# Substitutions in a minibinder against an Anaerotignum DUF3795 protein

The target is a DUF3795 domain-containing protein from Anaerotignum sp., possibly just one domain of it. The site is a largely hydrophobic helical surface beside a more polar stretch of loop and helix.

Target sequence: MKGFVRANQNVGLCGLSCGLCSMKMGGYCPGCGGGEGNQSCAMAKCSMERGNFAYCMECSDYPCEKYKDFDQWDSFITHQNREKDMCRLLELEEEAYTTEIIEKRKLLETLLAECNGGRKKTFYFLAVNLLPVSVIREILE

The starting binder has 72 residues and presents two helices joined by a loop: GPSRLRSARRLLRALRREFEEYEEEGRRRGPPSRRQRRQLDAIREELDEFEEDVEEALEAFEEAEEAFERAQ

The two are predicted to dock like this:
Amino acid sequence: MKGFVRANQNVGLCGLSCGLCSMKMGGYCPGCGGGEGNQSCAMAKCSMERGNFAYCMECSDYPCEKYKDFDQWDSFITHQNREKDMCRLLELEEEAYTTEIIEKRKLLETLLAECNGGRKKTFYFLAVNLLPVSVIREILE
Amino acid sequence: GPSRLRSARRLLRALRREFEEYEEEGRRRGPPSRRQRRQLDAIREELDEFEEDVEEALEAFEEAEEAFERAQ
Repeated sequence: MKGFVRANQNVGLCGLSCGLCSMKMGGYCPGCGGGEGNQSCAMAKCSMERGNFAYCMECSDYPCEKYKDFDQWDSFITHQNREKDMCRLLELEEEAYTTEIIEKRKLLETLLAECNGGRKKTFYFLAVNLLPVSVIREILE
Repeated sequence: GPSRLRSARRLLRALRREFEEYEEEGRRRGPPSRRQRRQLDAIREELDEFEEDVEEALEAFEEAEEAFERAQ
């Protein structure tokens, strides 16, 4: 979205891991707050109006009415663990949480290059979005 | 190699547990919508197909290894 800028495009306003999103990794989306070219989003518009929150959980109204049915359907990223992931972001703080996302992305790239065969893409994206990085790392050792 | 196939199998098993837990929570919340059911069914079918592919490849490797051992 034009005019919407955030420092961290690995994790969205909503807690979804944009750094592990097939659309962002494929170059179709700059990520949440990455500028022009991403989809319009009600949370992004709200953040701009309220002084550019880095994450919606910084807002005293979170979880607001926009989240009422937000997790009923997946986007390009599974919403299954979105709330748990946002809690983990709060517990670990941004730098450490983002480091885990970046490591997951490297492991995912390895899985897609070596194990995917072009048909199991969804499986590997689900695995890195749903499993702890330590579990993935241990399995791949 | 067989090492990577065994790793894929372990990822599969870990991911199946995650989906089993998610579905169990869904039963507590109430029956899924028709759209949610289609989504879960599609994921289950993909996991089943992947499991078949991995097990088939592991069996082929084991058969080739046995044949090599018999030829020594």

All structures and outcomes here come from computational predictions of the interface, not from measurements. Each step modifies the running best and is compared with it.

## Step 1: L12F, E18I, F19M

On the binder's first helix, Leu12 touches target Phe123, Glu18 touches Leu131, and Phe19 touches Leu130. What this trio does, basically, is reduce predicted binding. No reliable pose emerges, so the cause is unclear, and the starting design stays.

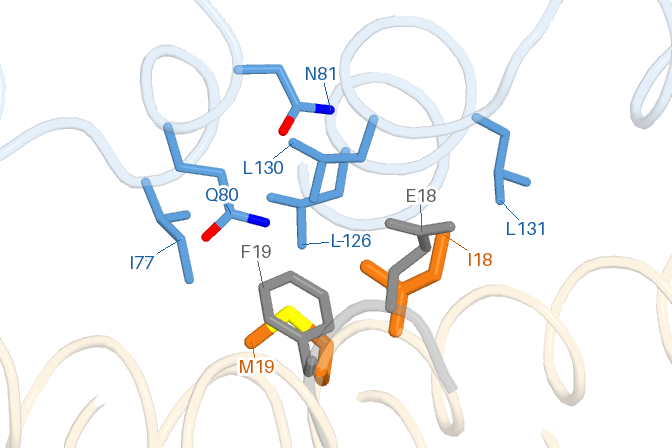
E18I and F19M near target Gln80, Leu130 and Leu131, with old side chains gray, new ones orange and target residues blue. In every panel, a dashed line is a polar contact in that particular model; only those that persist from model to model count as bonds in the text.

## Step 2: F19N, E49D

Binder Phe19 rests on target Leu130, while Glu49, on the second helix, grazes Lys120. The variant, modelled in complex with the target, is seemingly a much stronger binder and becomes the running best.

Asn19 hydrogen-bonds to target Gln80, and Asp49 has no steady partner. Binder Leu15 also gains Leu131, and Gln39 engages Gln72 and Trp73. A small amide may suit this polar border better than a ring, though the two substitutions can't be separated.

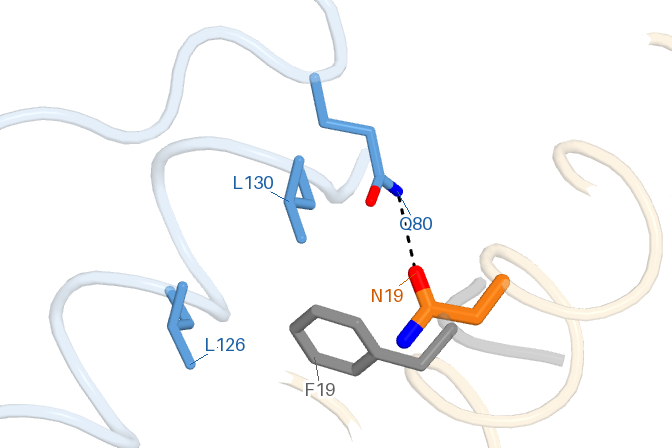
F19N with target Gln80, Leu126 and Leu130.

## Step 3: S33K, R35H, E46D

Ser33, in the binder's loop, hydrogen-bonds to target Gln72. Arg35 lies against Trp73, and Glu46 against Thr122 and Leu126. Now, when it comes to this set, predicted binding gets much worse. The complex can't be placed confidently. Shorter side chains at 35 and 46 might fail to reach their partners.

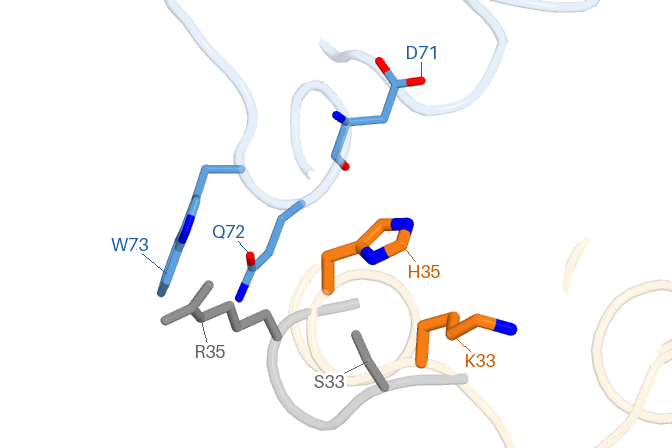
R35H and S33K with target Asp71, Gln72 and Trp73.

## Step 4: R10W, S33D, F50W

Binder Arg10 touches target Ile139 and hydrogen-bonds to its backbone, Ser33 bonds to Gln72, and Phe50 contacts Lys120, Phe123 and Tyr124. What these substitutions do, basically, is sharply reduce predicted binding. Tryptophan may be too bulky, but without a trustworthy pose that is a guess.

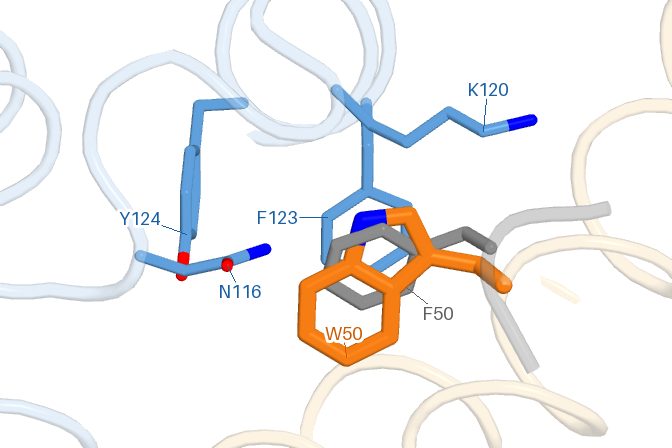
F50W with target Asn116, Lys120, Phe123 and Tyr124.

## Step 5: S7A, V54L

Binder Ser7 only brushes target Ile139 and Leu140, and Val54 has no lasting target contact. The modelled variant is seemingly a stronger binder, so both substitutions carry forward.

Their contacts don't change, which leaves the gain unexplained. Alanine and leucine favor helices more than serine and valine do, so a steadier binder is one possibility.

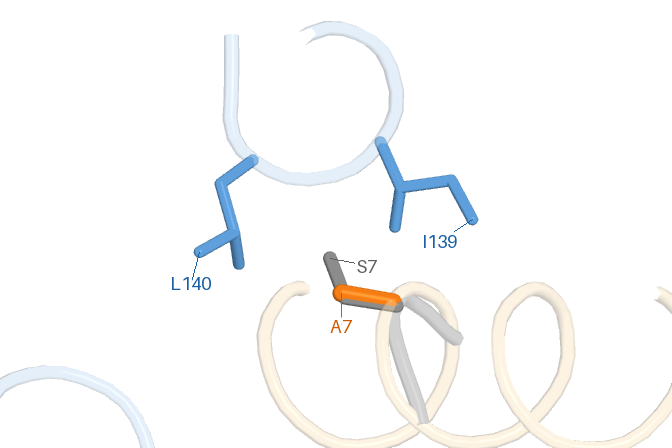
S7A beside target Ile139 and Leu140.

## Step 6: R10E, S33K

Binder Arg10 and Ser33 hydrogen-bond to the target's Ile139 backbone and Gln72, respectively. Now, when it comes to this pair, predicted binding stays about where it was, and the running best is unchanged.

Glu10 and Lys33 touch the same partners without those bonds, and binder Arg4 stops packing against Glu114. Both hydrogen bonds look dispensable, which shifts suspicion in step 3 toward R35H or E46D.

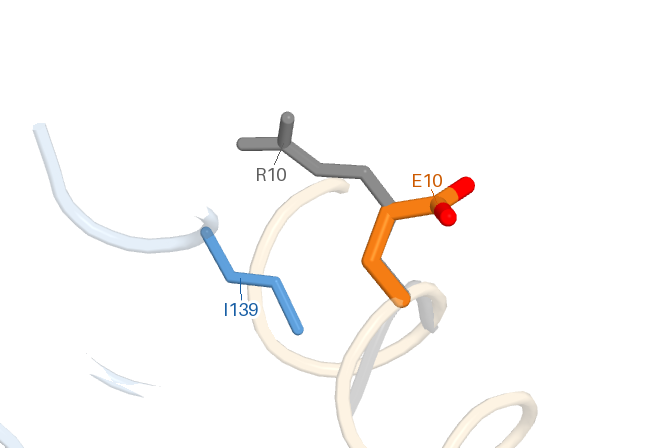
R10E next to target Ile139.

## Step 7: L15Y, Y22I

Binder Leu15 sits among target Phe123, Leu126, Ala127, Leu130 and Leu131, while Tyr22 leans on Gln80. What this pair does, basically, is cut predicted binding heavily. There is no dependable pose to inspect, but tyrosine's large ring and hydroxyl plausibly fit that greasy pocket poorly.

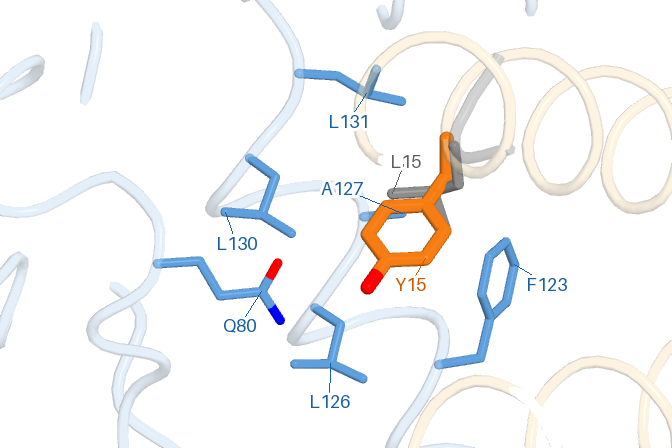
L15Y amid target Phe123, Leu126, Ala127, Leu130 and Leu131.

## Step 8: L12A, E18L, R35N

Binder Leu12 touches target Phe123, Glu18 forms a salt bridge with Lys84, and Arg35 contacts Gln72 and Trp73. In the model, this variant is seemingly a far weaker binder.

Ala12 and Asn35 keep their partners, and Leu18 moves onto Leu130 and Leu131. Binder Tyr22 and Glu25 pick up Asn81 and Lys84, while the Asn19–Gln80 bond and Glu46–Leu126 contact disappear. The smaller residues at 12 and 35 may cover too little surface.

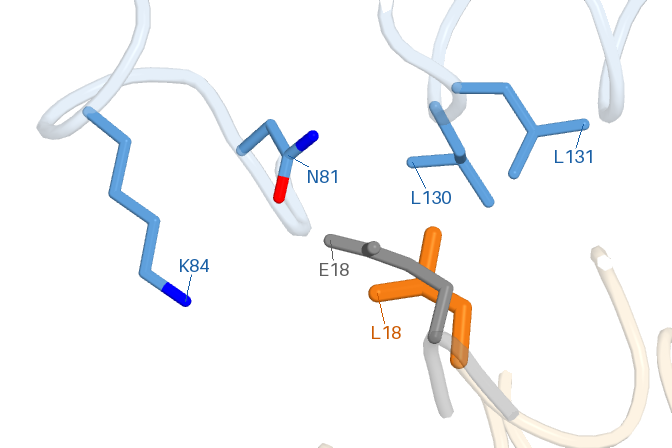
E18L with target Asn81, Lys84, Leu130 and Leu131.

## Step 9: P2L, L15A, Q39R

Binder Pro2 has no steady partner, Leu15 fills the hydrophobic pocket, and Gln39 hydrogen-bonds to target Asp74 and the Asp71 backbone. Now, when it comes to these three, predicted binding drops steeply.

Leu2 stays off the target, Ala15 retains only Leu126 and Ala127, and Arg39 trades its hydrogen bonds for contact with Ser75. Binder Ile43 also loses Leu126. An underfilled pocket and a weakened hold on the target's loop could both contribute.

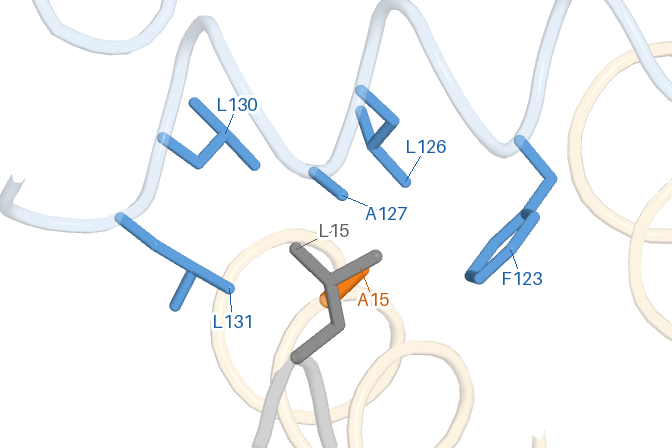
L15A with target Phe123, Leu126, Ala127, Leu130 and Leu131.

## Step 10: E46L, D53Q

Binder Glu46 lies against target Thr122 and Leu126, and Asp53 forms a salt bridge with Lys120. What this pair does, basically, is lower predicted binding.

Leu46 swaps Leu126 for Phe123, Gln53 makes only a neutral hydrogen bond to Lys120, and binder Phe50 loses Tyr124. Giving up the charge pair is a plausible cost, as is the shifted packing.

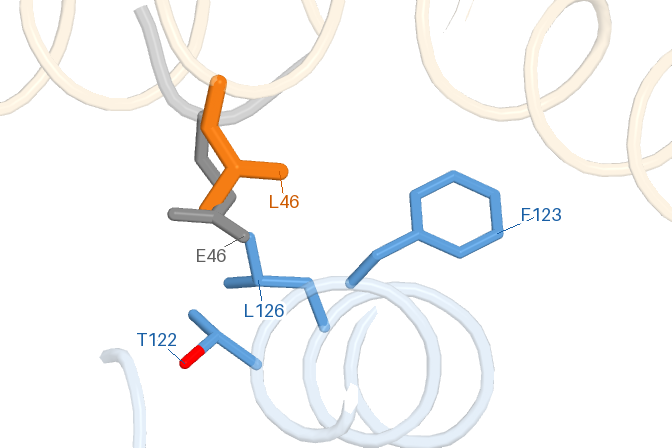
E46L with target Thr122, Phe123 and Leu126.

## Step 11: L15F, I43N

Binder Leu15 occupies the pocket from target Phe123 to Leu131, and Ile43 touches Leu126. The modelled variant is seemingly a much weaker binder.

Phe15 keeps most of the pocket but loses Leu131, Asn43 has no steady contact, and binder Glu18 parts from Lys84. The ring may fit less well than leucine, and asparagine is a poor match for target Leu126.

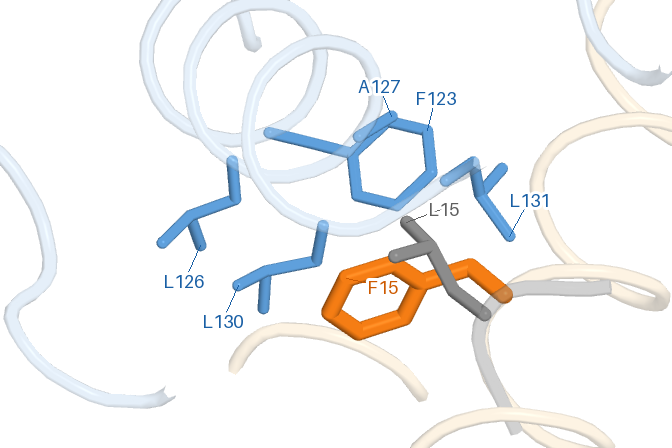
L15F with target Phe123, Leu126, Ala127, Leu130 and Leu131.

## Step 12: E18A, Y22N, P32L

Binder Glu18 pairs with target Lys84, Tyr22 rests on Gln80, and Pro32 in the loop has no steady partner. Now, when it comes to this trio, predicted binding gets better, and all three join the running best.

Ala18 just skims Leu130 and Leu131, Leu32 stays off the target, and Asn22 hydrogen-bonds to Asn81 and Lys84. Binder Glu25 and Arg29 gain salt bridges to Lys84 and Glu83, although Asn19 loses its bond to Gln80. Smaller side chains may let the helix settle against this polar patch, but no single substitution can take the credit.

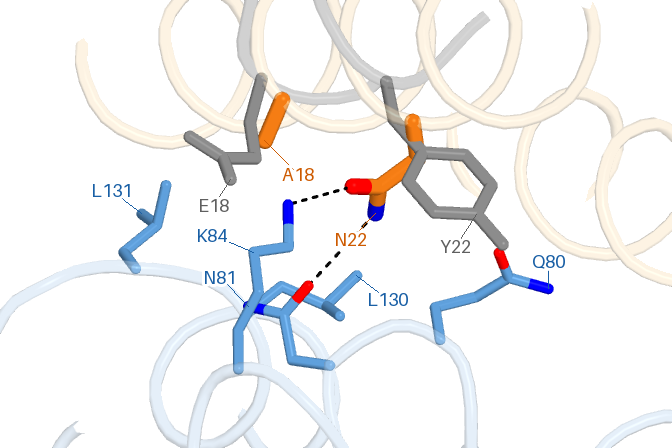
E18A and Y22N with target Gln80, Asn81, Lys84, Leu130 and Leu131.

## Step 13: A8L, I43H

Binder Ala8 lightly touches target Phe123 and Tyr124, while Ile43 contacts Gln80 and Leu126. What these two do, basically, is greatly reduce predicted binding.

Leu8 reaches Cys115, and His43 keeps Leu126 while hydrogen-bonding to Gln80. Binder Leu11 shifts from Leu111 and Tyr124 to Ala127 and Leu131. Extra bulk at 8 may displace the helix, or histidine may fit poorly despite its new bond.

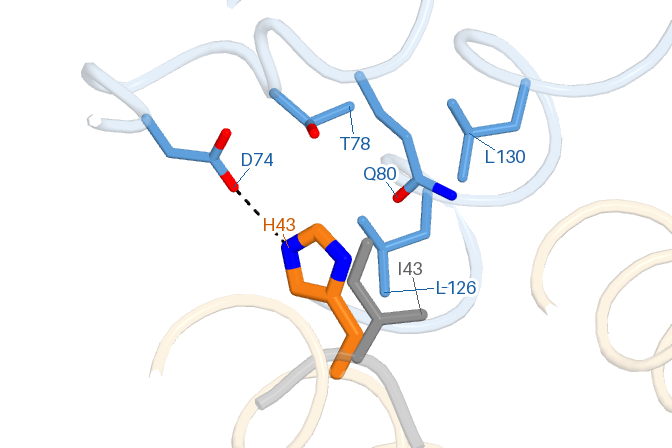
I43H with target Asp74, Thr78, Gln80, Leu126 and Leu130.

## Step 14: R6Y, E46I

Binder Arg6 has no regular partner, and Glu46 touches target Thr122 and Leu126. The modelled variant is seemingly no different as a binder, and it isn't kept.

Tyr6 stays off the target, and Ile46 adds Phe123 while retaining both partners. Position 46 apparently needs no charge, which makes D53Q or the lost Leu126 contact likelier explanations for step 10.

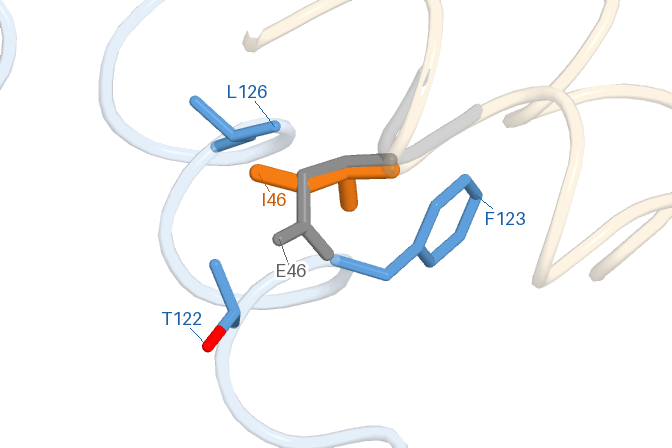
E46I with target Thr122, Phe123 and Leu126.

## Step 15: I43H, A57E

Binder Ile43 sits against target Gln80 and Leu126, and Ala57 makes no consistent contact. Now, when it comes to this pair, predicted binding gets far worse.

His43 keeps only Leu126, and binder Gln39 loses Gln72 and its bond to the Asp71 backbone. With Glu57 off the target, histidine is the likelier cause, perhaps because its flat, polar ring can't pack like isoleucine.

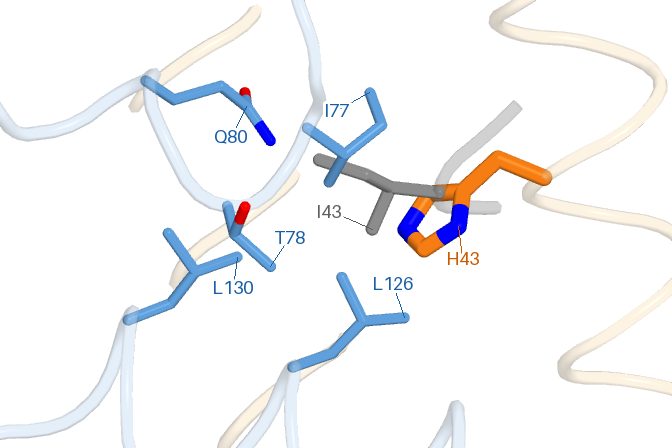
I43H with target Ile77, Thr78, Gln80, Leu126 and Leu130.

## Step 16: L15A, R37Q, I43H

Binder Leu15 and Ile43 both touch target Leu126, with Leu15 filling the surrounding pocket, while Arg37 has no steady partner. What this combination does, basically, is weaken predicted binding severely.

The pose shifts: Ala15 keeps only Ala127, His43 moves to Trp73, Asp74 and Ser75, and Gln37 stays clear. Losing both aliphatic anchors probably lets the binder slide.

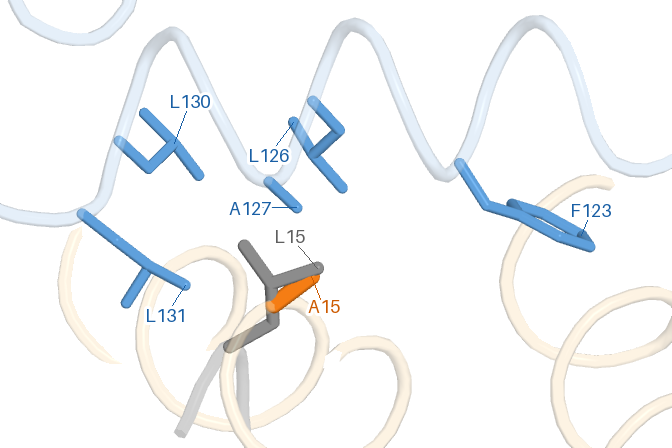
L15A with target Phe123, Leu126, Ala127, Leu130 and Leu131.

## The overall best design

The step 12 design is best, carrying S7A, E18A, F19N, Y22N, P32L, E49D and V54L. It has a confidently modelled interface and is predicted to bind far better than the start.

Final sequence: GPSRLRAARRLLRALRRANEENEEEGRRRGPLSRRQRRQLDAIREELDDFEEDLEEALEAFEEAEEAFERAQ

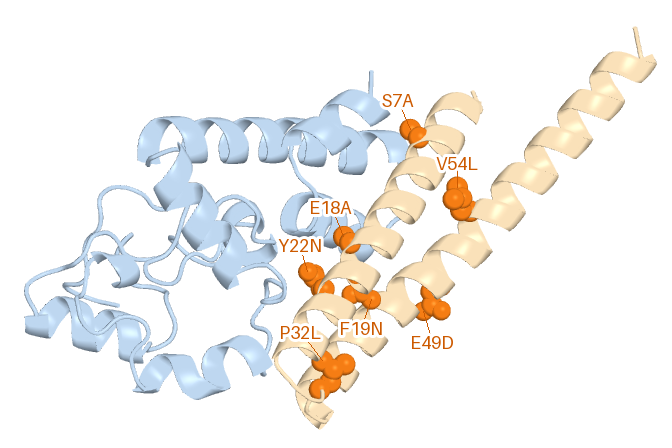
The final complex, with the target pale blue, the binder pale orange and side chains that differ from the start as orange spheres.

## What this target wants

The predictions favor aliphatic side chains against the target's hydrophobic surface, especially binder Leu15 in the Phe123–Leu131 pocket and Ile43 on Leu126. Binder Leu11, Leu12, Leu47 and Phe50 complete the packing around Phe123.

Around that core, they favor small residues at binder positions 18, 19 and 22, with Asn22 bonding to target Asn81 and Lys84. Binder Arg4, Glu25, Arg29 and Asp53 pair with opposite charges, while Arg35 and Gln39 hold target residues 71–74. Positions 10, 33 and 46 tolerate some change.

The models argue against alanine or aromatic rings at 15, and histidine or asparagine at 43. Those substitutions always came with others, so the evidence is their repeated association with large predicted losses.